# Designing a minibinder against a DUF2249 domain

The surface this binder covers consists of an exposed strand edge, the loop that follows it and a neighbouring helix. It belongs to a DUF2249 domain-containing protein from Aquisalimonas.

Target sequence: MAHTVPKSALEHQYTAVLDLRVHDPRERLPLLELTLGALTPGEDLLLVTDAEPERLRGHIHERYAGVYTWEQLESGPVLWRARLLRLSPDNPA

Starting binder, 79 residues: GYILEARKEGNRVTYRVLDEDGRWLALAFRLINPNVTVSAFVNDNGMFVLRLTDDDSGEIVGEYEFTRDAARRMIEQAQ

Modelled complex:
């Protein structure tokens, strides 16, 4: 079994999980943005990729500053996992 | 309730979630490896799931999960 963080081990249930490993890289950002748009404040998404998600992270940081946070949970070398949290307007980060 | 549909044509996958009012969400994307089987279902936690399983190994190689509420919001946003 590849070393992944199983959902049972985390006990945390994300509002969405998005595993992009099999996607054409050109489609990843639109899919991420669609999924993020479904979150309400306080909800979060688990993003899984098979390479450093530098472009995705940069886009979120640049365009959605103060709307979502990016917490890198695992940084390779096989899998990258990040938690993206929709911030509350009343309690921004 | 909701109807979940996954369809694969070559390397293109379509996942649809249809509500009781006939409104729907579609996700469409391309695969870098077309040797996968797609399945759509509701899991034990009530999440709407699209799962991609490698045809050769039988292992899960991709997965989308979202709560019923998130799916509903995505459907509403698509209208």
């Amino acid at each position: 079994m590849a070393h992944t963080v199983p959902k049972s081990a985390l006990e945390h249930q994300y509002t969405a999980v998005l595993d992009l490993r099999v996607h054409d890289p050109r489609e990843r950002l639109p899919l991420l943005e669609l999924t993020l748009g479904a979150l309400t404040p306080g909800e979060d998404l688990l993003l899984v990729t098979d390479a450093e998600p530098e472009r995705l992270r940069g886009h979120i940081h640049e365009r959605y500053a103060g709307v979502y946070t990016w917490e890198q949970l695992e940084s390779g070398p096989v899998l990258w996992r990040a938690r993206l949290l929709r911030l509350s307007p009343d309690n921004p980060a | 309730g909701y109807i979940l549909e996954a369809r694969k044509e070559g390397n293109r996958v379509t996942y649809r979630v249809l509500d009781e009012d006939g409104r729907w969400l579609a996700l469409a994307f391309r695969l870098i490896n077309p040797n996968v089987t797609v399945s759509a279902f509701v899991n034990d936690n009530g999440m709407f799931v699209l799962r991609l399983t490698d045809d050769d190994s039988g292992e899960i190689v991709g997965e989308y999960e979202f709560t019923r509420d998130a799916a509903r919001r995505m459907i509403e946003q698509a209208q």

Every structure and binding outcome here is computed, not measured. Each variant is compared with the baseline, the best design so far. Target residues are always marked as such, and all others belong to the binder.

The binder's sixth strand pairs with the target's edge, with Y64 lying against target L18 and H23. R30 through I32 follow the target loop, while R73, M74 and Q77 of the binder helix meet the end of the target helix.

## The strand edge and the loop beside it

Problem: What does L31->V + M47->G + Y64->H + R73->L do to the starting design?

Solution: It is expected to reduce affinity sharply, and no reliable complex emerges. The swaps alter residues that met target V22, H23 and E43, so the damage has several possible sources.

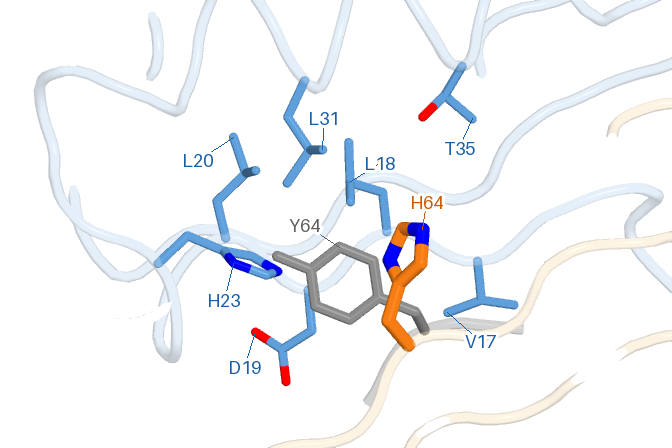
Y64->H near target L18 and H23, with the old side chain gray, the new one orange and target residues blue. In every panel, a dashed line is a polar contact in that particular model; a bond that most other predictions lack is treated as absent in the text.

Problem: How much can A28->S, in the third strand, matter?

Solution: This swap is expected to enhance affinity greatly, and it enters the baseline. Alanine and serine both only graze target E27. Elsewhere, L52 now rests against target V22, but the contacts do not explain so large a gain.

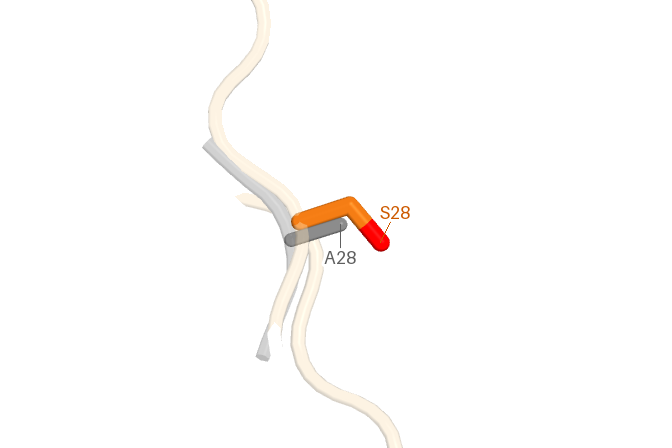
A28->S, with no target residue close enough to be drawn.

Problem: How does the new baseline respond to L25->V + M47->R + T67->S?

Solution: The variant is expected to reduce affinity greatly. Where methionine only brushed the target, R47 hydrogen-bonds to the backbone of target Y14 and T15. S67 keeps its backbone bond to target T15 but loses the packing, and position 25 stays out of contact. The salt bridge to target E27 passes from R30 to R12, while F29 and E65 lose packing.

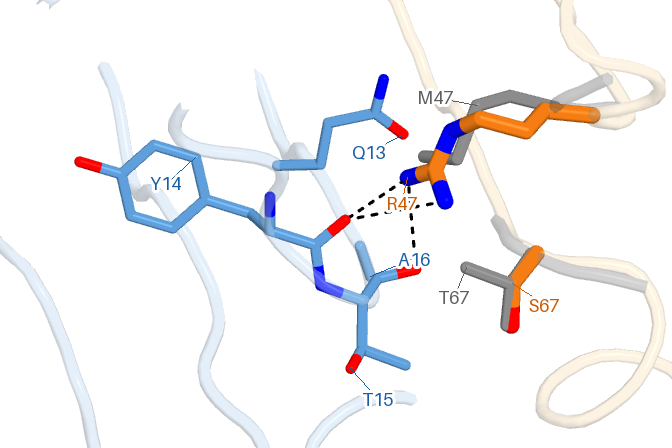
M47->R + T67->S beside target Q13, Y14, T15 and A16.

Problem: What follows from R30->Y + V61->Q + E65->I, all on strands?

Solution: These swaps are expected to reduce affinity. Y30 keeps the backbone pairing with target D24 but gives up arginine's contacts with target E27, including the salt bridge. Q61 trades packing on target V22 for a backbone hydrogen bond with target R21. I65 meets target V17 as glutamate did, so the other swaps are likelier causes.

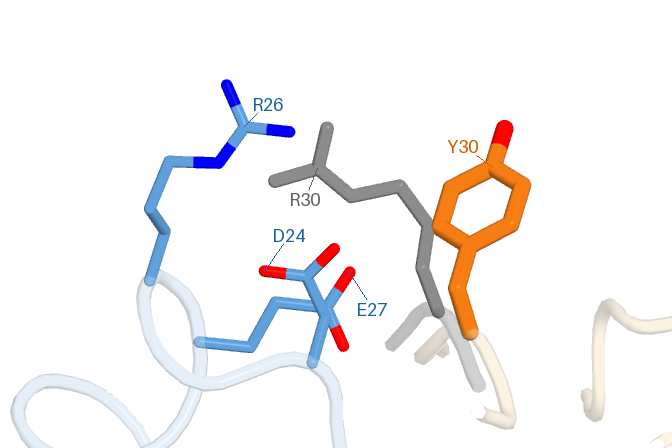
R30->Y beside target D24, R26 and E27.

Problem: Where does R30->E + Y64->H + A70->E + M74->Y lead?

Solution: It is expected to reduce affinity severely, and the binder's placement becomes uncertain. In the baseline pose, E30 would bring a negative charge toward target E27, and E70 would put one near the nonpolar target A38. Either could be costly, but neither is isolated.

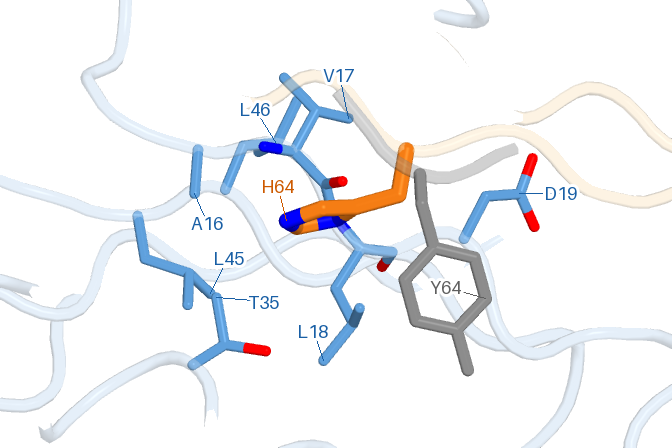
Y64->H near target V17, L18 and D19, with the variant laid onto the earlier design's pose.

Problem: What does M47->R, in the fifth strand, do alone?

Solution: By itself it is expected to reduce affinity greatly. Arginine adds a hydrogen bond to the backbone of target Y14, which methionine only skimmed. The contacts leave the loss unexplained, and show that an extra bond need not improve a design.

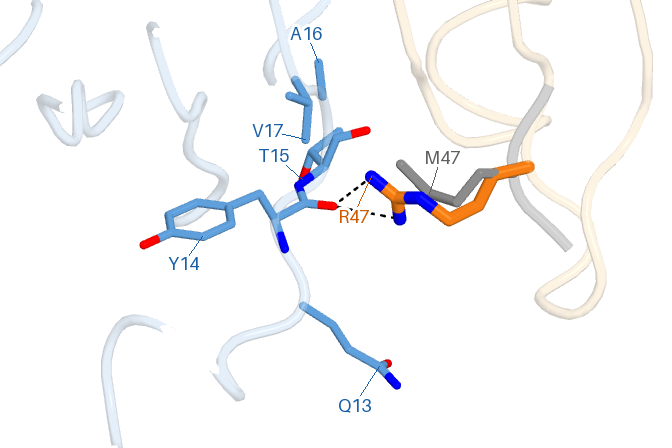
M47->R beside target Q13, Y14 and T15.

## The centre and its flanks

Problem: How does M47->I + L52->F + V61->F + R73->Q fare?

Solution: The set is expected to reduce affinity heavily and yields no trustworthy pose. L52 and V61 both rested on target V22, where a pair of phenylalanines may be too bulky. The charge that paired with target E43 is also removed.

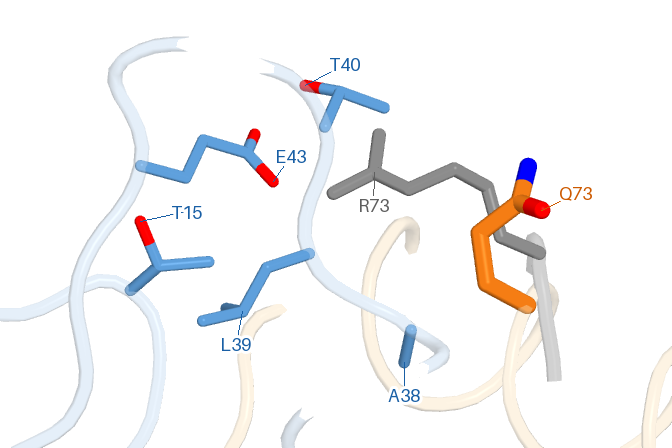
R73->Q near target A38, T40 and E43.

Problem: What is the effect of R30->K + L31->D + Y64->H + F66->Y?

Solution: It is expected to reduce affinity by a wide margin. H64 still meets target L18 and H23 and adds a bond to the backbone of target D19, while Y66 keeps target A16 but loses target T35. The loop region suffers more. K30 loses arginine's bonds to target D24 and E27, and D31 leaves target V22, plausibly because a carboxylate suits valine poorly. I32 and V61 also lose interactions with that valine.

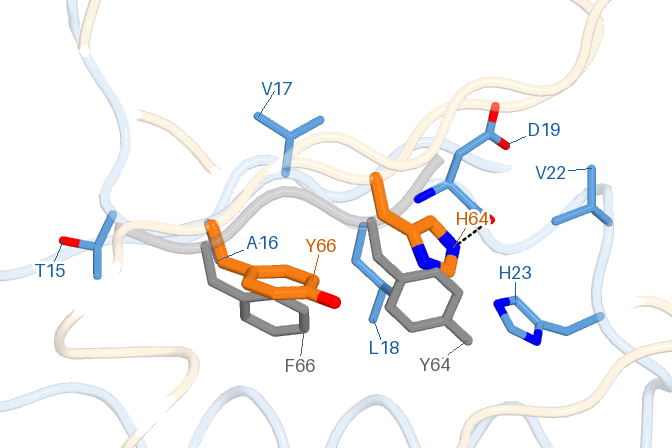
Y64->H + F66->Y near target A16, L18, D19 and H23.

Problem: What happens with L27->A + Y64->F + E65->L?

Solution: Together they are expected to reduce affinity greatly. A27 no longer reaches target L34. F64 stays on target L18 but, lacking the hydroxyl, loses the hydrogen bond to target H23 along with the packing there. L65 preserves the contacts with target V17, while F29 and R30 lose interactions with target E27.

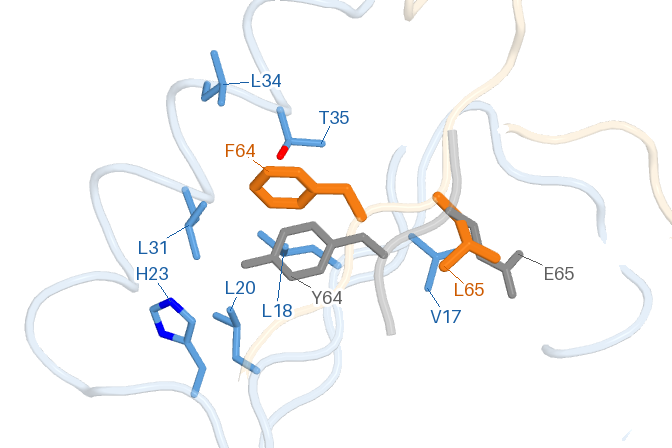
Y64->F + E65->L near target V17, L18 and H23.

## The binder helix and the paired strand

Problem: What does R73->Q, in the helix, do on its own?

Solution: This single swap is expected to reduce affinity steeply. Arginine bonded to the backbone of target A38, lay against target T40 and formed a salt bridge with target E43. Glutamine merely rests on target A38, and F29 also slips off target E27. Position 73 appears to need arginine's reach and charge.

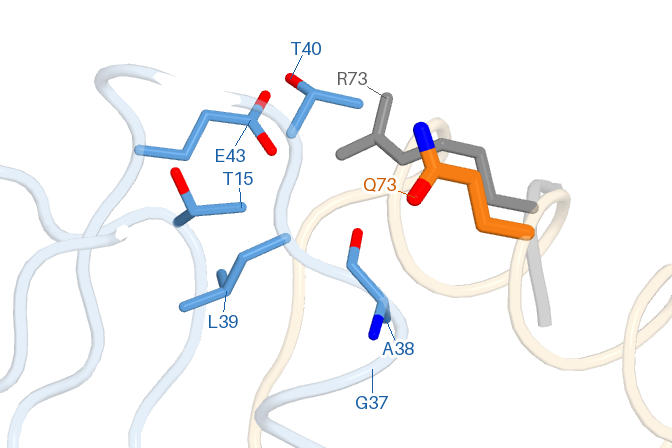
R73->Q beside target A38, T40 and E43.

Problem: What comes of E63->W + E65->I + R73->W?

Solution: The variant is expected to reduce affinity greatly, with no dependable binding pose. E63 and E65 paired with target D19 and V17 through backbone atoms, which the new residues still have. Losing the R73 salt bridge is a plausible cause, though the bulk of W63 may contribute.

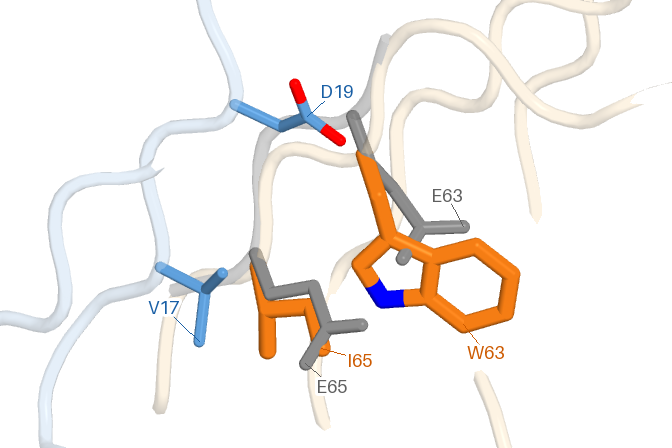
E63->W + E65->I near target V17 and D19, with the variant laid onto the earlier design's pose.

Problem: How does E63->Q + A70->V + R73->L compare with the baseline?

Solution: It too is expected to reduce affinity sharply. Q63 keeps the backbone pairing with target D19, and V70 and L73 both settle against target A38. That nonpolar contact apparently cannot replace arginine's hydrogen bond and salt bridge. R30 also loses its backbone bond with target E27.

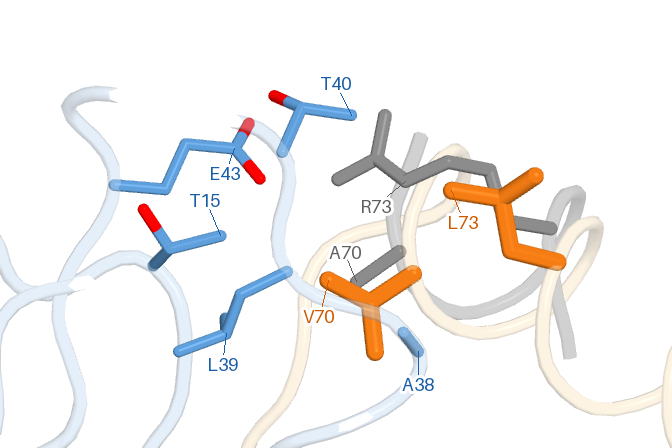
R73->L + A70->V near target A38, T40 and E43.

## Around target L18 and H23

Problem: What results from K8->L + R30->S + Y64->K + R68->P?

Solution: These swaps are expected to reduce affinity drastically, leaving the pose unresolved. K8 and R68 had no lasting target contact, but proline could disturb the binder helix. Serine is probably too short to reach target E27 as arginine did, and K64 would place a charge beside target L18.

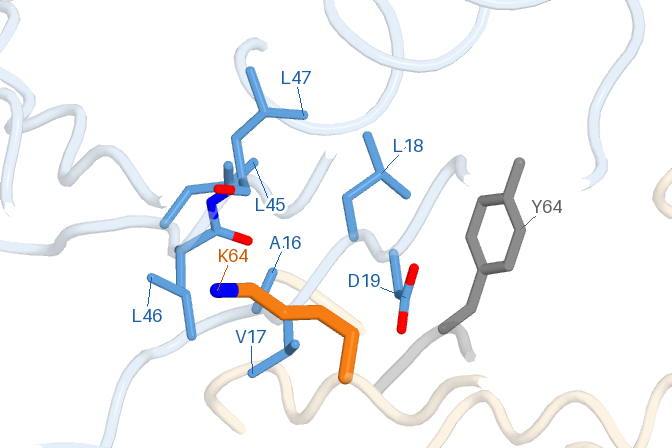
Y64->K near target V17, L18 and D19, with the variant laid onto the earlier design's pose.

Problem: What does the all-aromatic set R30->Y + M47->Y + V61->Y + Y64->W do?

Solution: It is expected to reduce affinity. W64 spreads over target L18, L31 and L34 and bonds to target T35, but leaves target H23. Y47 bonds to the backbone of target Y14, and Y61 adds a backbone bond with target R21 while staying on target V22. These gains may be outweighed by the lost link to target H23 and by Y30 giving up target E27.

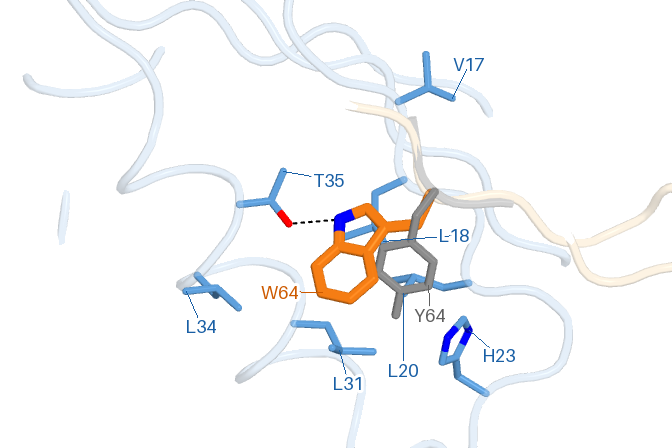
Y64->W among target L18, H23, L31, L34 and T35.

Problem: How does R30->Q + I32->E + Y64->A turn out?

Solution: It is expected to reduce affinity greatly. The binder shifts: Q30 loses target D24 and E27, E32 moves from target V22 to target R26 and E27, and A64 only skims target L18. F29 and L31 also leave target H23 and V22. The replaced residues may jointly have held the binder in register.

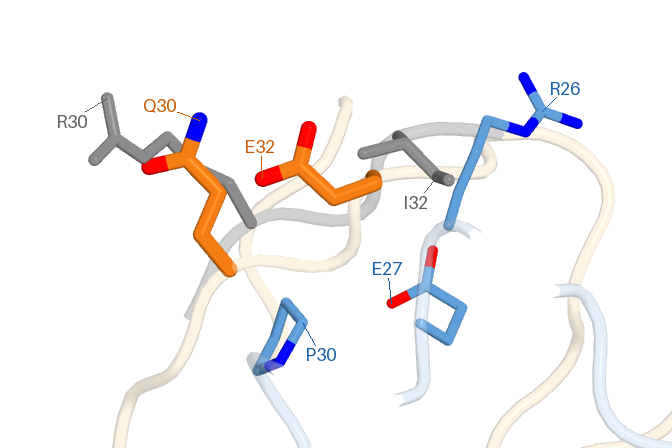
I32->E + R30->Q near target R26, E27 and P30, with the old binder laid onto the new pose.

Problem: What is the outcome of I32->T + Y64->Q + T67->S + A70->L?

Solution: This variant is expected to enhance affinity and becomes the baseline. T32 gives up isoleucine's packing but keeps the backbone pairing with target V22 and adds a hydrogen bond to that backbone. Q64 retains target L18 and the bond to target H23 while reaching target L31, so a ring is not essential here. S67 holds target T15 as threonine did.

L70 rests against target T15, A16, A38 and L39, apparently filling space that alanine left open. Elsewhere, N45 bonds to target Q13 and R30 loses its salt bridge. No single swap can be credited.

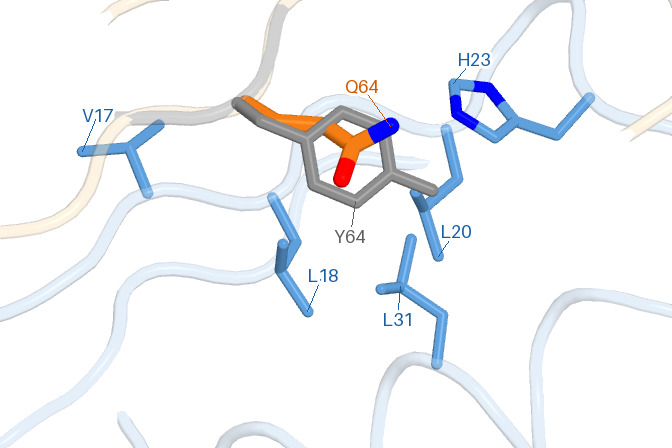
Y64->Q beside target L18, H23 and L31.

## The end of the target helix

Problem: What does R30->N + L31->F + V61->H + R73->N do to this baseline?

Solution: It is expected to reduce affinity severely, and no convincing complex forms. Rings replace the aliphatic side chains of L31 and V61 on target V22. N73 is short and neutral, so it probably loses target E43, as Q73 did.

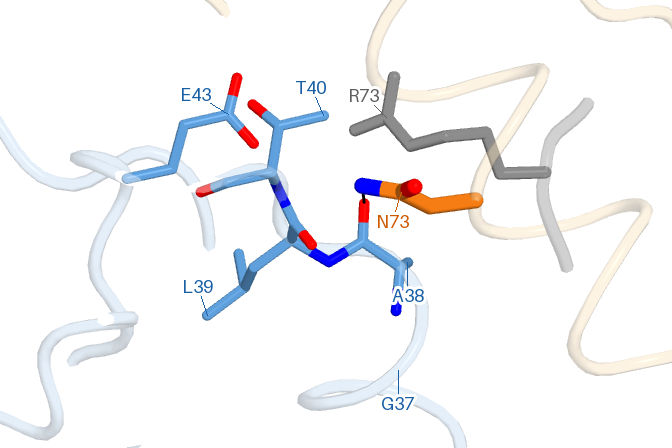
R73->N near target A38, T40 and E43.

Problem: How does V17->I + M47->H + Q77->R perform?

Solution: The combination is expected to enhance affinity, and all three swaps are kept. Position 17 stays out of contact, and H47 grazes the target as methionine did. R77 keeps glutamine's bond to the backbone of target G37 and its packing on target A38, and now also lies against target G37. Arginine may suit the exposed carbonyls at this helix end, though its effect is not isolated. R30 regains its salt bridge with target E27, while L27 and V61 lose interactions with target L31 and R21, respectively.

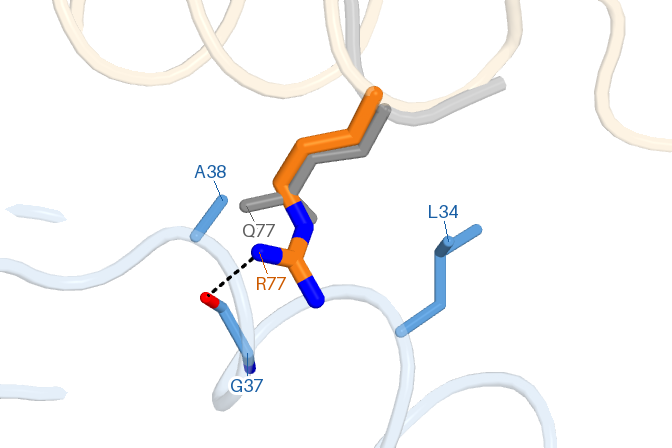
Q77->R beside target L34, G37 and A38.

## What this target wants

The best design carries V17->I + A28->S + I32->T + M47->H + Y64->Q + T67->S + A70->L + Q77->R. Its interface is predicted with confidence, and it is expected to enhance affinity greatly over the start.

Final binder: GYILEARKEGNRVTYRILDEDGRWLALSFRLTNPNVTVSAFVNDNGHFVLRLTDDDSGEIVGEQEFSRDLARRMIERAQ

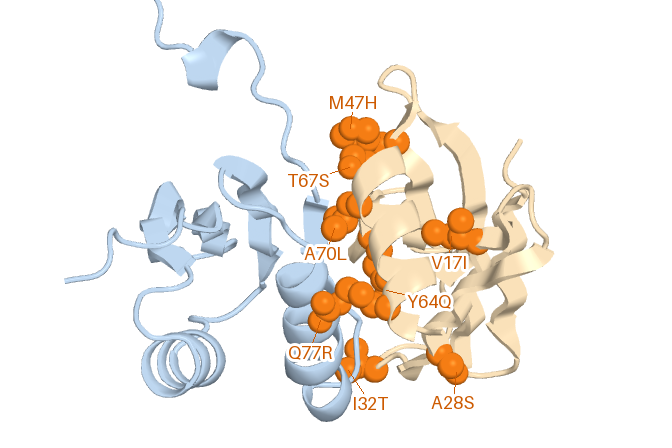
The whole final complex, with the target pale blue, the binder pale orange and side chains that differ from the start as orange spheres.

The predictions favor a binder whose positions 63, 65 and 67 pair backbone to backbone with target D19, V17 and T15. Position 64 does best with a side chain that both covers target L18 and hydrogen-bonds to target H23, such as glutamine or tyrosine, although histidine can do so too and appears only in poorer variants.

At the target loop, they favor aliphatic L31, L52 and V61 around target V22, threonine at 32 bonding to its backbone, and arginine at 30 facing target E27. Serine at 28 gives a large predicted gain for unclear reasons. In the helix, R73 reaching target E43 is the best-supported requirement. Leucine at 70 and arginine at 77 suit the region around target A38, though both arrive alongside other swaps.

The predictions argue against replacing R73 or putting arginine at 47. With less certainty, since those swaps come in groups, they also disfavor replacing R30, setting acidic or bulky side chains against target V22, and giving up the hydrogen bond to target H23.